The target is ketohydroxyglutarate aldolase from Mycobacteriales.

Target sequence: MPDITLTVADDHLANIAAVADAARAAGMRVDQVLDQVGVICGSASDDCASTLRDLDGVDAVEAAATFRLPPPDSRVQ

Starting nanobody, numbered sequentially along the chain: DVQLQESGGGSVQAGGSLTLSCTASGLTSRIDLMGWYRQAPGKERELIATILFDGFKIYKDSVQGRFIITRDNTGDNTKSTVTLQMNRLKPEDTAVYYCNTYERADDEVTWGQGTRVTVSS

Nothing here is measured: every structure and outcome is a computed prediction.

Q: Would the D107→Y variant be preferred over the starting nanobody for engaging the target?

A: No, the starting design is predicted to bind better and remains the current lead. In CDR3, D107 only grazes the target's R24, and with tyrosine the complex cannot be modelled reliably. The ring may be too bulky for this edge of the interface.

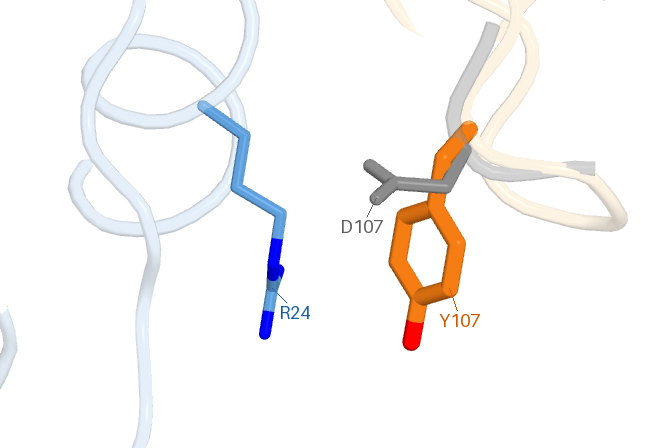
D107→Y, with the old side chain in gray, the new one in orange and the target's R24 in blue. The close-ups each come from a single predicted structure, whose polar contacts are dashed; the text counts only contacts that most of the models share.

Q: I'm considering ordering I58→Y. Does it bind better or worse than the current lead?

A: Worse; predicted binding drops. I58, in CDR2, rests against the target's hydrophobic V19 and L55. The tyrosine variant has no dependable binding arrangement, perhaps because a large ring with a polar tip fits that patch poorly.

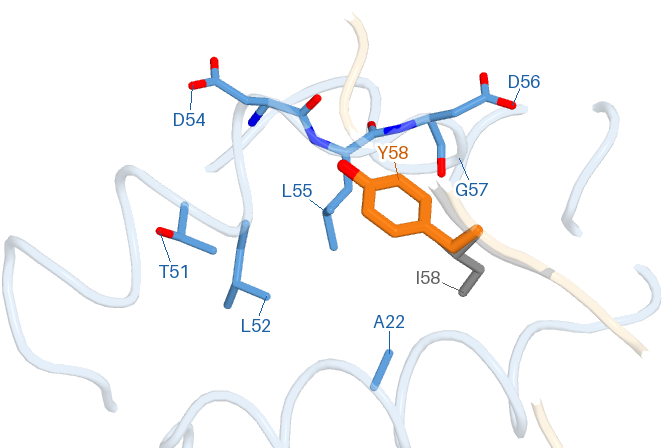
I58→Y overlaid on the earlier pose, near the target's A22, L55 and D56.

Q: Does L33→W compromise binding?

A: Yes, predicted binding suffers. L33, in CDR1, lies against D21, A22 and A25 on a target helix, while the tryptophan variant's placement is uncertain. Alanines let a partner approach closely, so a much larger side chain may hold the surfaces apart.

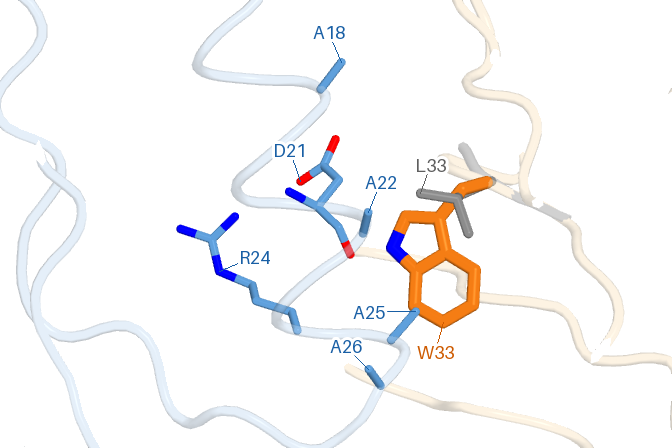
L33→W overlaid on the earlier pose, near the target's D21, A22 and A25.

Q: Should I expect I58→L to leave binding intact, or change it?

A: Expect a change for the better, making this the current lead. Isoleucine touches the target's V19 and L55, whereas leucine keeps only L55, so the contacts don't explain the gain. Leucine is just as large but branches farther from the backbone, which may ease the fit.

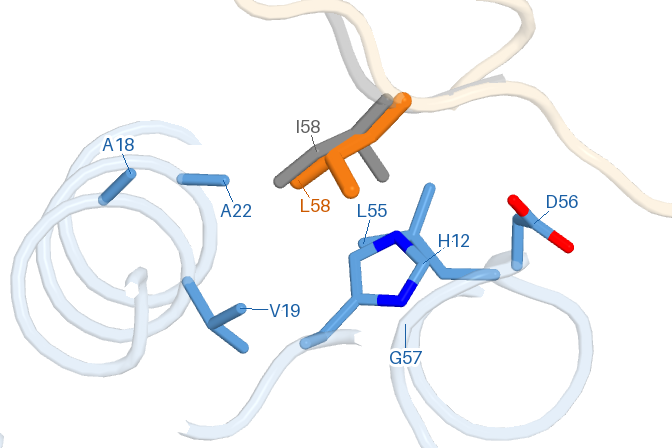
I58→L beside target residues including V19, A22 and L55.

Q: Is Y102→I enhancing, neutral or detrimental for affinity?

A: Strongly detrimental, by prediction. Y102, in CDR3, spreads across the target's D21, R24 and A25, and no convincing complex emerges with isoleucine. A short, branched side chain probably cannot cover the helix as the broad ring does.

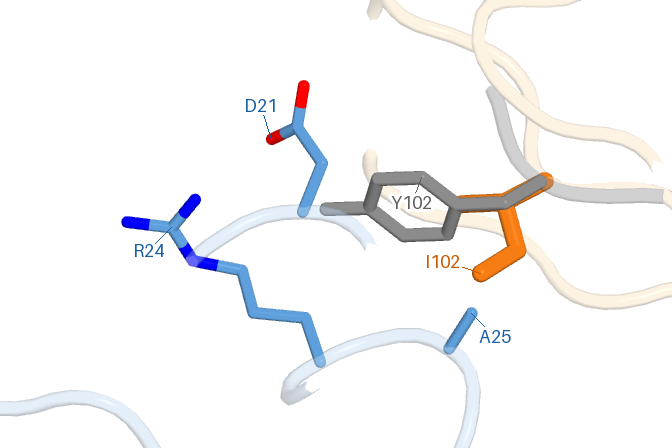
Y102→I overlaid on the earlier pose, with the target's D21, R24 and A25.

Q: Would you keep V109→M or drop it?

A: Drop it; modelled binding suffers badly. V109, in CDR3, just brushes the target's A25, and methionine leaves the binding geometry unresolved. Light contact need not mean spare room, and the longer chain may crowd the site.

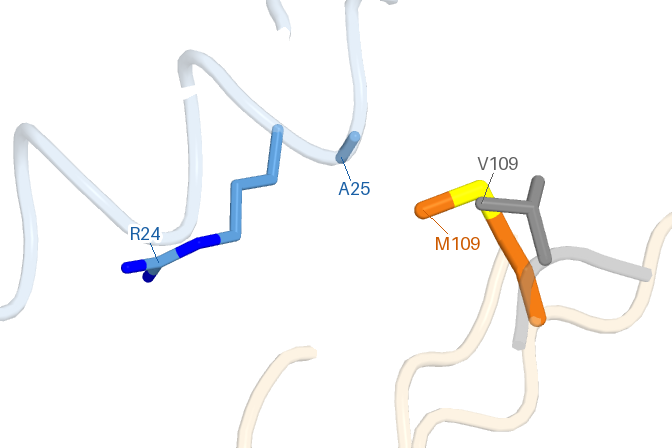
V109→M beside the target's R24 and A25.

Q: Would L58→R be preferred over the current lead?

A: No, the lead is predicted to bind far better. L58 leans on the target's L55, while the arginine variant cannot be placed with confidence. Burying a charge is costly, and the tyrosine and leucine rounds also suggest that this spot suits a medium-sized hydrocarbon.

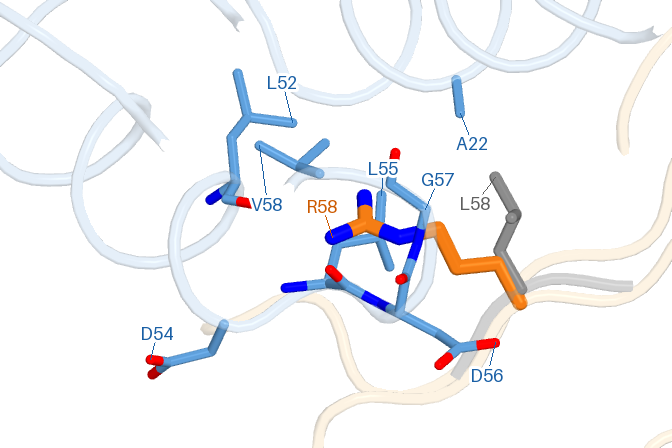
L58→R overlaid on the earlier pose, near the target's D54, L55 and D56.

Q: If I order T28→V, should it bind better or worse?

A: Better; predicted binding improves, and T28→V joins I58→L in the current lead. Neither residue at this CDR1 position makes steady contact with the target. Elsewhere, the binder's L33, Q64 and R104 gain packing against the target's A25, D56 and D21, respectively, while L58 loses contact with the target's L55. Swapping a hydroxyl for a methyl may act indirectly, through the loop's shape.

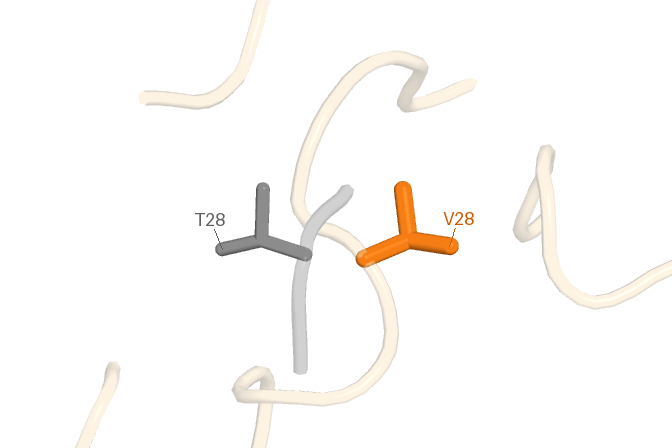
T28→V with the designs superimposed and no target residue near enough to draw.

Q: Does V109→G compromise binding relative to the current lead?

A: Yes, severely, according to the prediction. V109 now sits against the target's A25; glycine removes that side chain and yields no trustworthy complex. Since methionine also fares badly, the position seems to need compact hydrophobic bulk, or valine's restraint on the backbone.

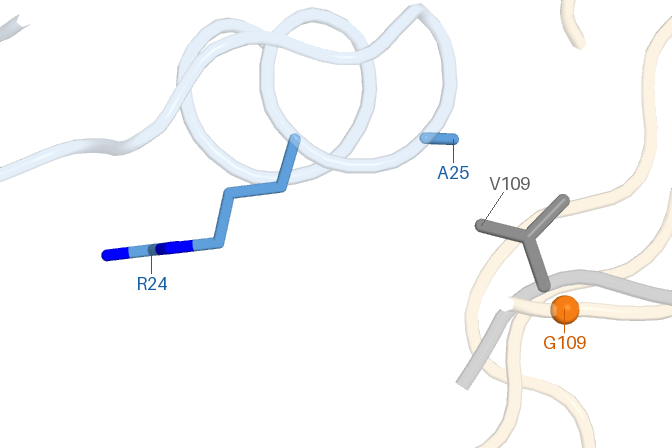
V109→G overlaid on the earlier pose, with the target's R24 and A25.

Q: Should Y59→H leave binding intact, or change it?

A: It is predicted to change it for the worse. Y59, in CDR2, hydrogen-bonds to the target's D56 through its backbone. Histidine keeps the backbone-to-backbone link but loses the additional bonding to D56, suggesting that the side chain influences how the main chain sits.

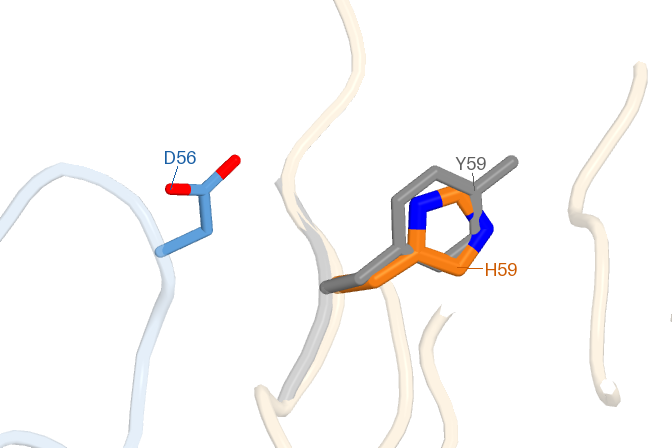
Y59→H beside the target's D56.

Q: How would you classify N100→M: enhancing, neutral or detrimental?

A: Detrimental, with a large fall in computed affinity. N100, in CDR3, hardly reaches the target's A25, yet with methionine no clear binding mode appears. So faint a contact doesn't explain the loss, though the small polar side chain may help organize the loop.

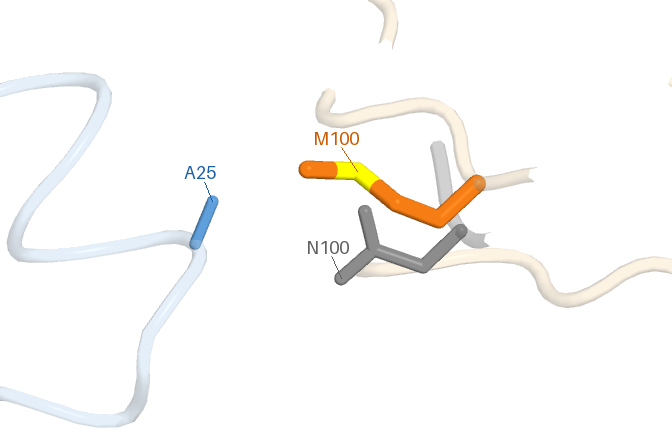
N100→M beside the target's A25.

Q: Would you keep or drop a variant carrying both L52→I and D107→S?

A: Either way; predicted binding is about the same, so the current lead stays. At binder position 52, in CDR2, isoleucine meets the target's A18 as leucine does. Serine gives up D107's glancing contact with the target's R24, and V109 loses its packing against the target's A25. The mutations could each be harmless or could offset one another.

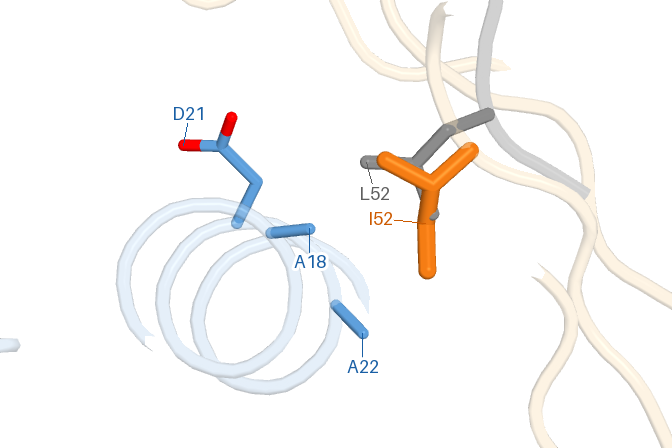
L52→I beside the target's A18, D21 and A22.

Q: Would Y59→R be preferred for engaging the target?

A: No, the current lead is expected to bind better. Arginine trades Y59's hydrogen bonds with the target's D56 for packing against nearby D54 and a bond to its backbone. The binder's K60 picks up a backbone bond to D56, and L58 meets the target's A18. However, L33 loses the target's A25, and framework residue Y37 loses its bonds to the target backbone at A25 and A26. The acidic loop may draw arginine in at the expense of these helix contacts.

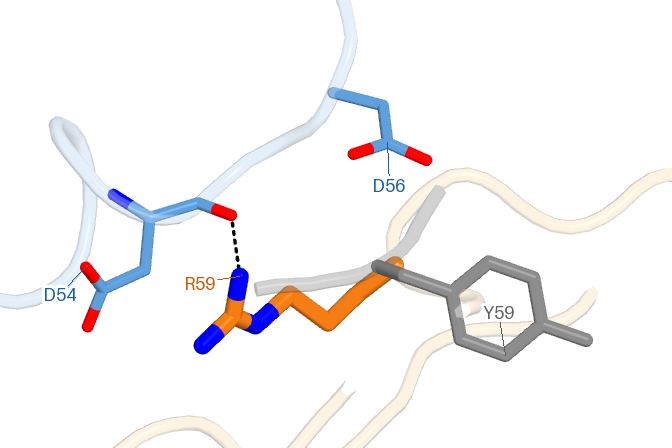
Y59→R beside the target's D54 and D56.

Q: Suppose I order L52→S together with F53→K. Is binding better or worse?

A: Better, the prediction says, and both CDR2 mutations enter the current lead. Serine only skims the target's A18, where leucine sits snugly, and neither residue at position 53 steadily touches the target. L33 and R104 also lose packing against the target's A25 and D21, respectively. The contacts don't account for the gain, and neither mutation can be credited alone.

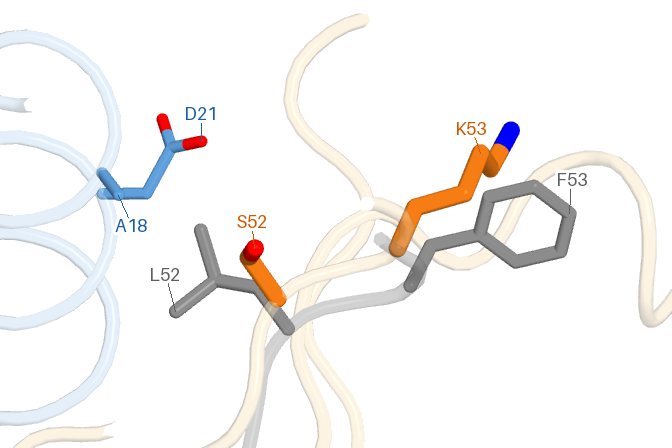
L52→S and F53→K with the target's A18 and D21.

Q: Does R104→W compromise binding?

A: Yes, predicted binding falls sharply. R104, in CDR3, forms a salt bridge with the target's D21, despite lying near the like-charged R24 on the same helix. Tryptophan cannot supply that bridge, and its variant has no reliable placement. Lost charge and added bulk may both contribute.

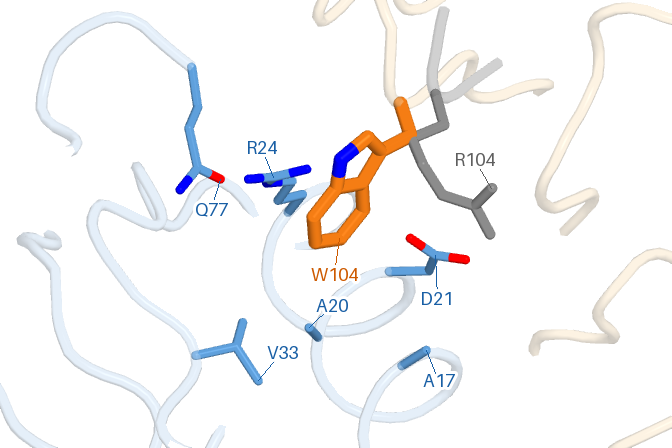
R104→W beside target residues including D21 and R24.

Q: Should I expect Y59→I to preserve binding or change it?

A: Expect it to stay about the same, so the current lead keeps tyrosine. Isoleucine retains the backbone hydrogen bonds to the target's D56, while F56 and R104 gain packing against the target's V19 and D21, respectively. Set beside histidine and arginine, this suggests that the backbone bonding matters more than an aromatic ring.

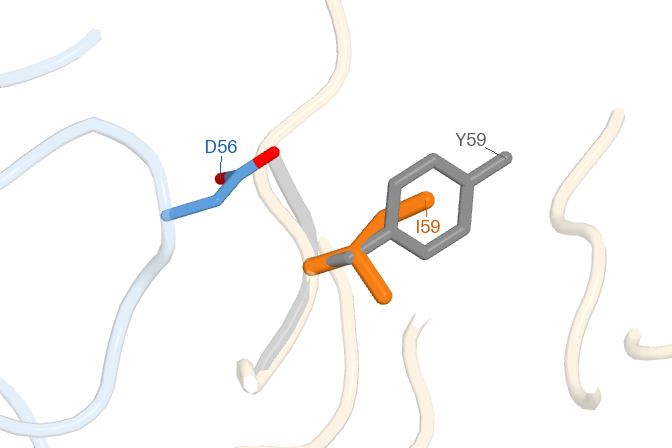
Y59→I beside the target's D56.

The best design overall carries T28→V, L52→S, F53→K and I58→L, and is predicted to bind far better than the start, with a confidently modelled interface.

Final sequence: DVQLQESGGGSVQAGGSLTLSCTASGLVSRIDLMGWYRQAPGKERELIATISKDGFKLYKDSVQGRFIITRDNTGDNTKSTVTLQMNRLKPEDTAVYYCNTYERADDEVTWGQGTRVTVSS

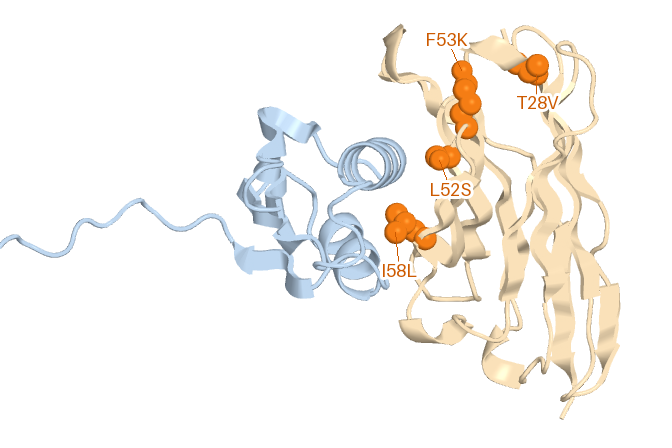
The final complex, with the target in pale blue, the binder in pale orange and side chains that differ from the start as orange spheres.

So what does this target want? Along its helix from A18 to A26, the predictions favor a binder with a broad aromatic at 102, a compact valine at 109, a small polar asparagine at 100, leucine at 33, and arginine at 104 to pair with the target's D21. The binder's F56 covers the target's H12, N15 and A18, and Y37 bonds to the target's A26, though neither position is varied here.

Toward the target's V19 and its D54 to G57 loop, the predictions favor leucine at binder position 58, and tyrosine or isoleucine at 59 to preserve backbone bonding. Framework residues K60, D61 and Q64, also unvaried, add a salt bridge and hydrogen bonds to that loop. Valine at 28 and the pairing of serine at 52 with lysine at 53 are favored despite little direct contact.

The predictions argue against large rings at 33, 58, 104 and 107, arginine at 58 or 59, histidine at 59, methionine at 100 or 109, and stripping away the ring at 102 or the side chain at 109.